# Mutating a minibinder against a Vibrio thalassae surface antigen

The target is a surface antigen from Vibrio thalassae, possibly just one domain of it: MWGGDGDYNIGKFAASNYWSIKDNLVLASKVTVQTSGGDVPFDEKPTLQMRGFNHGRYRNDNILQGQFEGRWTFLPRFGLVAFVGLGETAEAEQDILRQTTIVTKGVGVRWQPLEQKKMNIRVDVVRGPKESALYLSVGEAF

The starting design is a 72-residue minibinder: PPIIVEIGNSDAGLVVVIEIVPDDNGNYDVTVVVYDKDDEDRDDPLDYDEATVDAEEAIDIVIRSYDATMNA

Predicted structure:
């Protein structure tokens, strides 16, 4: 019962803010910090979780990321978004903000064709550091 | 460029994520993963499947996945 190999821990902290500039214009931000202590297995190390690259591509013991989005709803049930993501990964906590920043940016549309909120359509075109991607979301998965 | 499709059904508590990545042979590597909607880290797939297919079949997979997810 007491034969465990290395010990490790992972902490994740996130803060979000939404600022309504106008009735139809919202700025949203989310900042996430992930930290590790001990010998974290590779497959459990924190990852940057931003659109624009494969899930798990940027992985390290410590993560700092920010995601910032403008949302403009100029018609009922229809809106446009533009967003940017900034991320850094580092093996040591004190090296955060001393690494190359990983940048993603994109634009998208949000559409609710029915007044019921069960059908929400999101389409994003995102440019990551090495590639672009197209994201399609249907349903209530936010 | 990769295409990522997410299909959500809140009533069934499911999110389906489909990743479509072009390969060098003119085909597409398609991965379909089903998660519980509360699995925010997406560490715990409920179901997983993958195949290398042409574009027509990739589109068909997306359509079938949508139908299956919304009728779950």
């Amino acid at each position: 019962m007491w034969g465990g190999d290395g010990d490790y821990n992972i902490g994740k902290f996130a803060a979000s803010n939404y600022w309504s500039i106008k009735d139809n214009l919202v700025l949203a931000s989310k900042v996430t910090v992930q930290t590790s202590g001990g010998d974290v297995p590779f497959d459990e190390k924190p990852t940057l979780q931003m659109r624009g690259f494969n899930h798990g591509r940027y992985r390290n013991d410590n993560i700092l990321q920010g995601q910032f989005e403008g949302r403009w709803t100029f018609l009922p049930r229809f809106g446009l978004v533009a967003f940017v993501g900034l991320g850094e990964t580092a093996e040591a906590e004190q090296d955060i903000l001393r690494q190359t920043t990983i940048v993603t940016k994109g634009v998208g549309v949000r559409w609710q064709p029915l007044e019921q909120k069960k059908m929400n359509i999101r389409v994003d075109v995102v440019r990551g550091p090495k590639e672009s991607a197209l994201y399609l979301s249907v349903g209530e998965a936010f | 460029p990769p295409i990522i499709v997410e299909i959500g059904n809140s009533d069934a508590g499911l999110v389906v994520v489909i990743e479509i990545v072009p390969d060098d042979n003119g085909n597409y590597d398609v991965t379909v993963v089903v998660y519980d909607k509360d699995d925010e880290d997406r560490d715990d797939p409920l179901d997983y499947d993958e195949a290398t297919v042409d574009a027509e079949e990739a589109i068909d997979i997306v359509i079938r996945s949508y139908d299956a997810t919304m009728n779950a």

The site on the target centres on a strand running from Ser132 to Val138. Around it are Lys12, also in a strand, and the loop residues Gln49, Asn54, His55, Met119, Glu131 and Gly139 to Phe142.

All structures and binding effects here are computed, and none has been measured. Each step mutates the best design so far, which we call the template. The first template is the starting design, which has no reliable predicted position on the target.

## Step 1: G8V

G8V is likely neutral for binding, relative to the template. Val8, in the binder's first strand, forms backbone hydrogen bonds with the target's Val138 and Glu140. Such bonds do not require a valine side chain, which may be why they bring no clear gain. We keep Gly8.

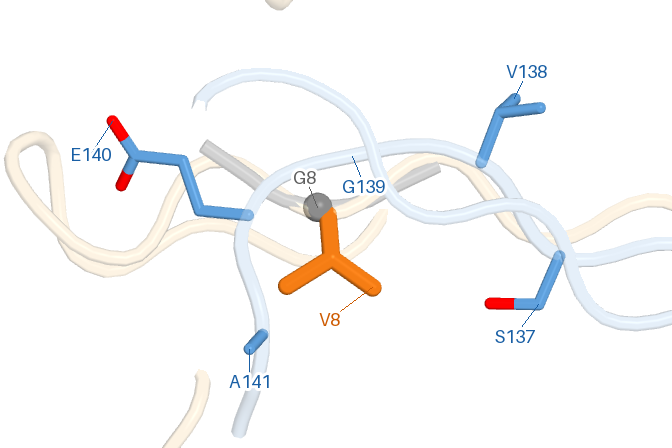
G8V near the target's Ser137 to Ala141, with the old side chain in gray, the new one in orange and target residues in blue. Dashes in these pictures mark polar contacts in a single prediction; some don't hold up in repeat predictions, and the text doesn't count them.

## Step 2: I3F

I3F is predicted to make binding weaker. It replaces a branched, strand-friendly side chain in the first strand with a larger aromatic ring. Neither version docks convincingly, so contacts cannot explain the loss. Ile3 stays.

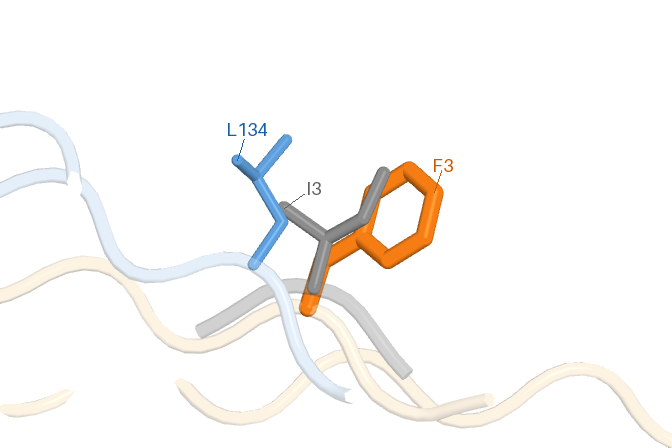
I3F beside the target's Leu134.

## Step 3: P1T

The P1T variant is expected to bind about as strongly as the template. A small polar residue replaces proline at the binder's N-terminus, and the binder's position remains uncertain. The mutation is dropped.

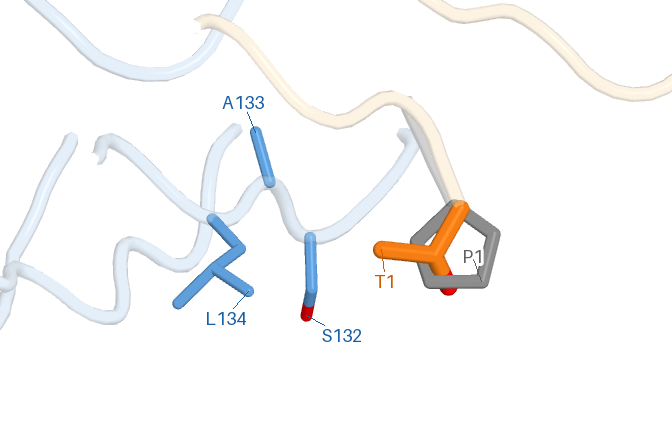
P1T with the target's Ser132, Ala133 and Leu134.

## Step 4: V5T

With V5T, predicted affinity weakens. Threonine keeps valine's shape but trades a methyl for a hydroxyl, so this first-strand position may prefer a nonpolar group. Neither design has a dependable pose to check that against. Val5 stays.

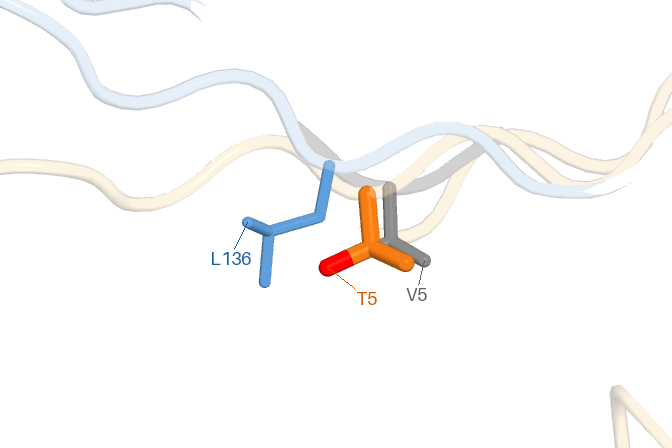
V5T next to the target's Leu136.

## Step 5: E19Q

E19Q probably has little effect on binding. It removes a negative charge from the binder's second strand, and the complex is as poorly defined afterwards as before. The starting design remains the template.

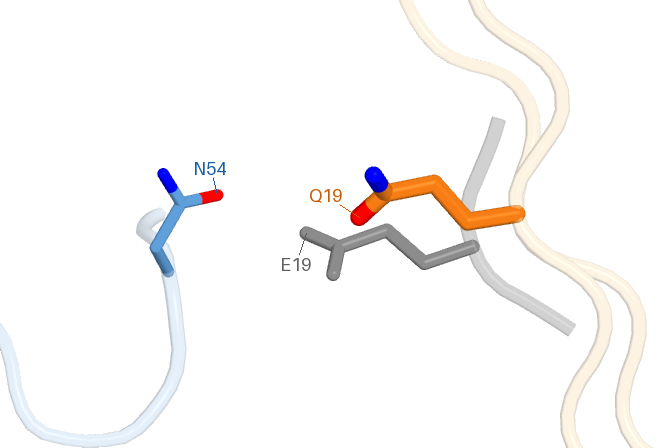
E19Q and the target's Asn54.

## Step 6: E6Q/D38A

E6Q/D38A makes modelled binding stronger, and the binder now settles into a defined position. Gln6, in the first strand, pairs its backbone with the target's Leu136 and Val138. It also hydrogen-bonds to Ser137 and rests against Ser137 and Phe142. Ala38, in a binder loop, makes no lasting contact.

A neutral amide plausibly suits this partly nonpolar surface better than a carboxylate, which is costly to bury. Both mutations remove a negative charge, though, and neither is tested alone, so the credit is shared. Both enter the template.

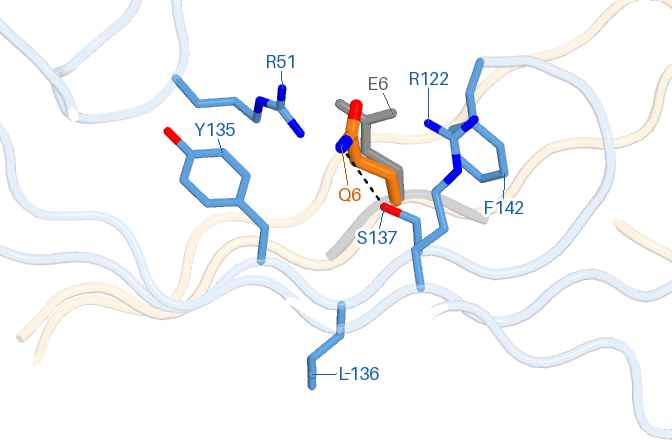
E6Q among the target's Arg51, Arg122, Tyr135, Leu136, Ser137 and Phe142.

## Step 7: D11E

The D11E variant is predicted to bind about as well as the template. The binder's Asp11, in the loop after the first strand, forms a salt bridge with the target's Lys118. The longer Glu11 loses it and only grazes the target's Glu140, suggesting that the bridge contributes little. We keep Asp11.

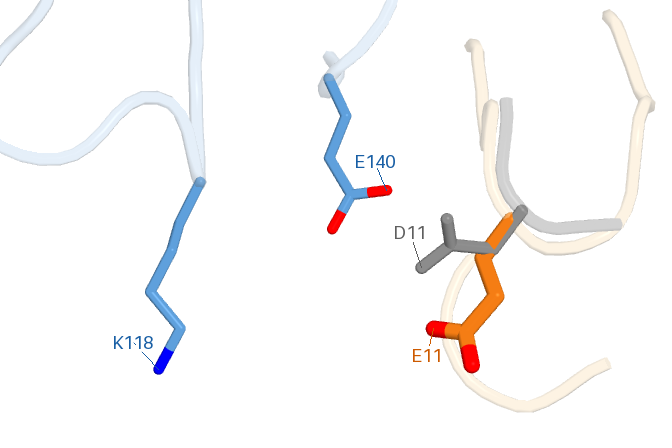
D11E with the target's Lys118 and Glu140.

## Step 8: Y66H

Y66H lowers computed affinity. Tyr66, on the binder's helix, lies against the target's Met119 and Val138, and with histidine there the pose becomes unreliable. The smaller, more polar ring probably covers these hydrophobic side chains less well. Tyr66 stays.

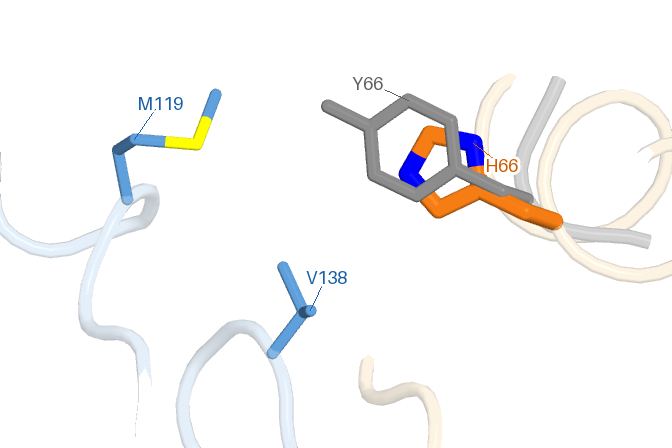
Y66H facing the target's Met119 and Val138.

## Step 9: S10I

Relative to the template, S10I is likely very detrimental to binding. Ser10, in the loop after the binder's first strand, hydrogen-bonds to the target's Glu140 and sits against it. With Ile10 the binder no longer docks reliably. A bulky, branched hydrocarbon may crowd the acidic residue or strain the loop. We discard it.

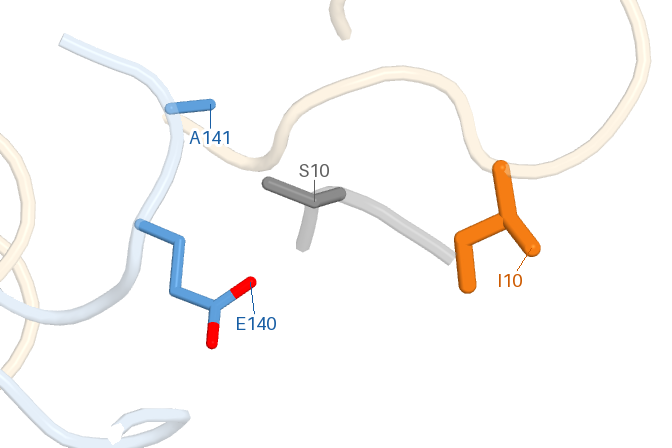
S10I near the target's Glu140 and Ala141, with the variant laid onto the earlier design's pose.

## Step 10: V5E

V5E is expected to make binding much weaker. In the current template Val5 packs against the target's Leu136, whereas the Glu5 variant has no well-defined placement. A charge is a poor partner for leucine. Along with V5T in step 4, this suggests that position 5 needs to be hydrophobic, and Val5 stays.

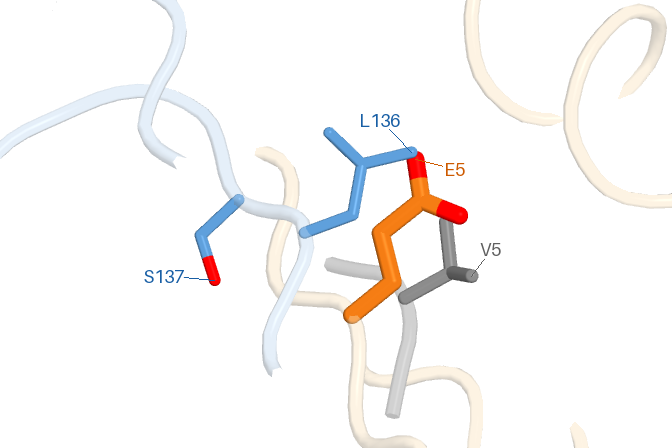
V5E beside the target's Leu136 and Ser137.

## Step 11: D41S/D43Q

The D41S/D43Q variant binds about as strongly as the template in the prediction. Both positions lie in a binder loop. Asp41 forms a salt bridge with the target's Lys12, while Ser41 merely brushes the target's Gln49 and His55. At position 43, a faint contact with His55 gives way to equally faint ones with the target's own Asp43 and Glu44.

The bridge appears dispensable, unless the second mutation offsets its loss. Neither is kept.

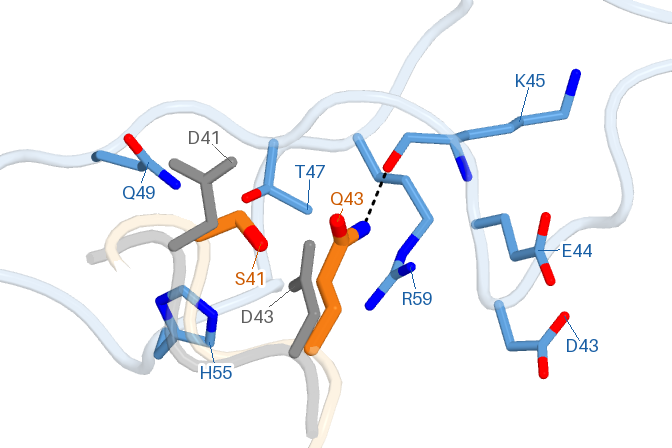
D41S/D43Q with the target's Asp43, Glu44, Lys45, Thr47, Gln49, His55 and Arg59.

## Step 12: Q6F/D41M

With Q6F/D41M, predicted affinity falls sharply. The template's Gln6 pairs with the target strand and hydrogen-bonds to Ser137, and its Asp41 bridges to the target's Lys12. Neither new side chain can supply those polar interactions, and the variant has no trustworthy pose.

Since step 11 tolerates losing the bridge, the bulky Phe6 is the likelier cause, but Met41 cannot be ruled out. Both are dropped.

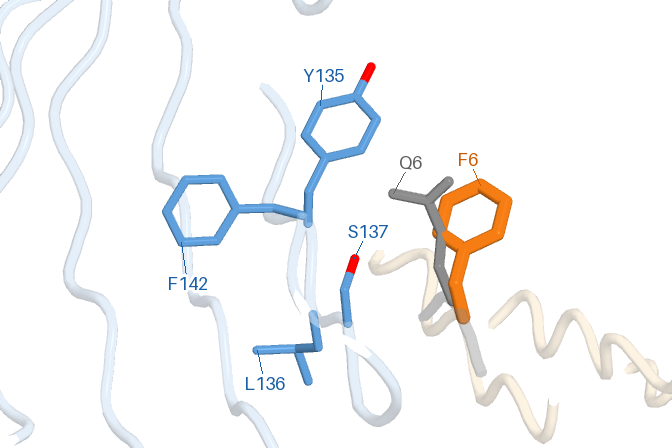
Q6F among the target's Tyr135, Leu136, Ser137 and Phe142.

## Step 13: P1M

P1M is likely beneficial for binding. The binder's Pro1 hardly reaches the target's Ser132, whereas Met1 lies against both Ser132 and Ala133. A long, flexible, nonpolar side chain seems able to cover the beginning of the target strand. The short threonine of step 3 brings no gain, although that test uses an earlier template. Met1 is carried forward.

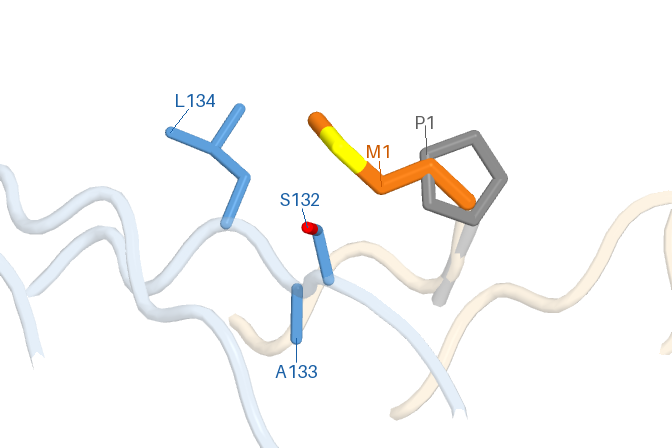
P1M alongside the target's Ser132, Ala133 and Leu134.

## Step 14: S10G

S10G makes computed binding stronger. In this template Ser10 simply rests against the target's Glu140, while Gly10 hydrogen-bonds to it through the backbone. The binder's Gln6 also regains its contact with the target's Phe142.

Glycine may let the loop bend so that its backbone can approach Glu140. That would also fit step 9, where the bulkier, more restrictive isoleucine fares far worse than serine. Gly10 joins the template.

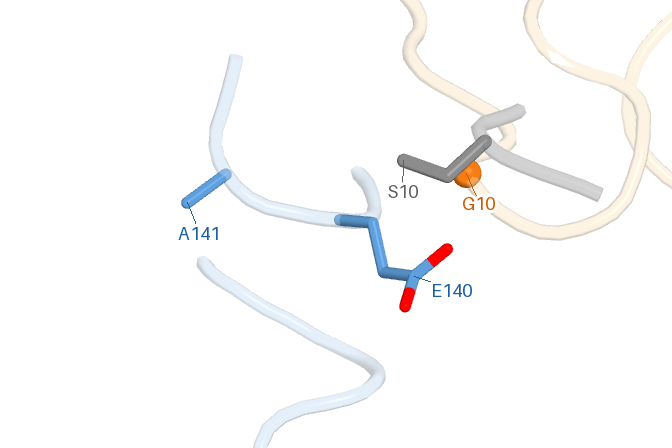
S10G next to the target's Glu140 and Ala141.

## Step 15: M1I

The M1I variant is predicted to bind less strongly than the template. Met1 now lies along the target's Ser132, Ala133 and Leu134, but Ile1 only skims Ser132 and Ala133. Both side chains are hydrophobic, so methionine's reach and flexibility probably make the difference. Met1 stays.

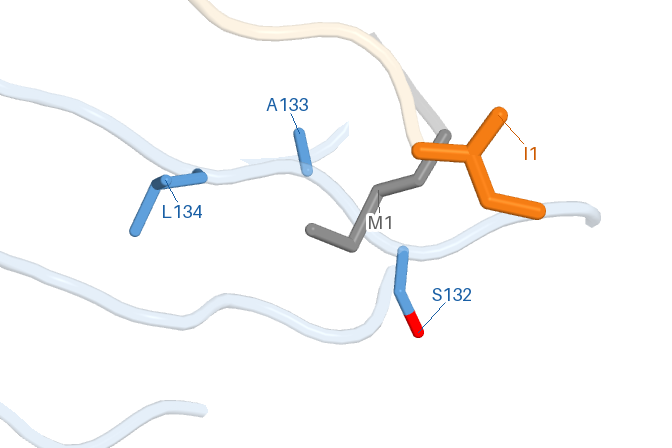
M1I with the target's Ser132, Ala133 and Leu134.

## Step 16: K37A

K37A improves predicted affinity. This binder loop position makes only glancing contact with the target's Ala141, as either lysine or alanine, so the contacts do not explain the gain. Ala37 is kept.

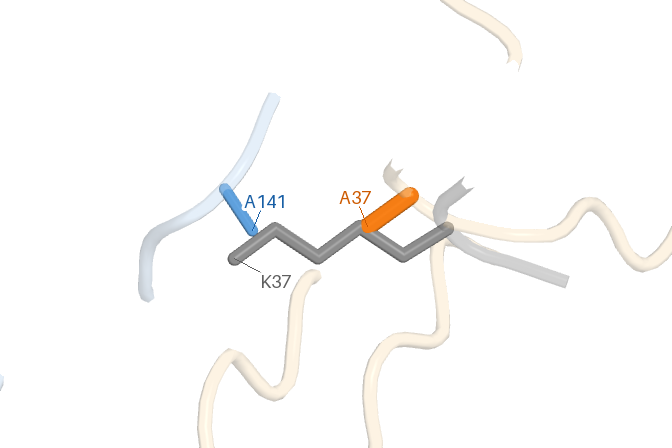
K37A near the target's Ala141.

## What this target wants

The best design carries P1M/E6Q/S10G/K37A/D38A. It is predicted to bind far better than the starting design, with a confidently modelled interface.

Its sequence is: MPIIVQIGNGDAGLVVVIEIVPDDNGNYDVTVVVYDAADEDRDDPLDYDEATVDAEEAIDIVIRSYDATMNA

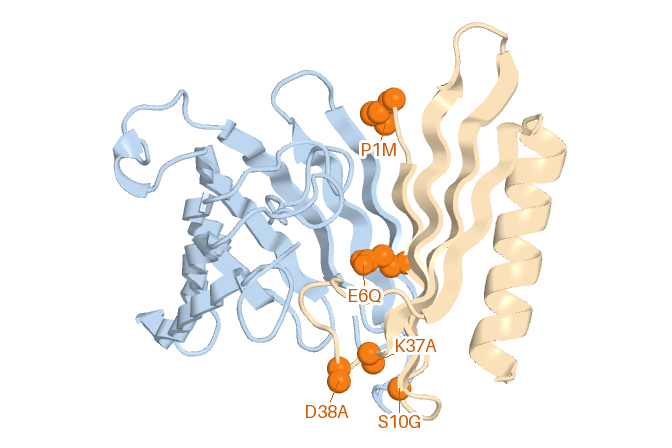
The whole final complex, with the target in pale blue, the binder in pale orange and side chains that differ from the start as orange spheres.

The predictions favor a binder that lays a strand alongside the target's. The binder's Pro2, Ile4, Gln6 and Gly8 make backbone hydrogen bonds along the target's Leu134, Leu136, Val138 and Glu140. At position 6, the favored designs have a neutral glutamine that hydrogen-bonds to Ser137, though its separate contribution is untested.

Nonpolar side chains flank this pairing. The binder's Ile3 meets the target's Leu134, Ile4 meets Tyr135, Val15 meets Ala141 and Phe142, and Tyr66 meets Val138. The models prefer a long, flexible methionine at binder position 1, valine at 5, glycine at 10 and the large tyrosine ring at 66. Alanine at 37 also helps, for unclear reasons.

Salt bridges seem secondary. The binder's Asp41 still pairs with the target's Lys12, but a variant without that bridge fares about the same. The binder's Asp11 ends up near the like-charged Glu140 of the target.

The predictions argue against polar or charged residues at binder position 5, bulk at 10, a shorter branched side chain at 1, phenylalanine at 3 and histidine at 66. Phenylalanine at 6 is also suspect, although it is only tested together with D41M.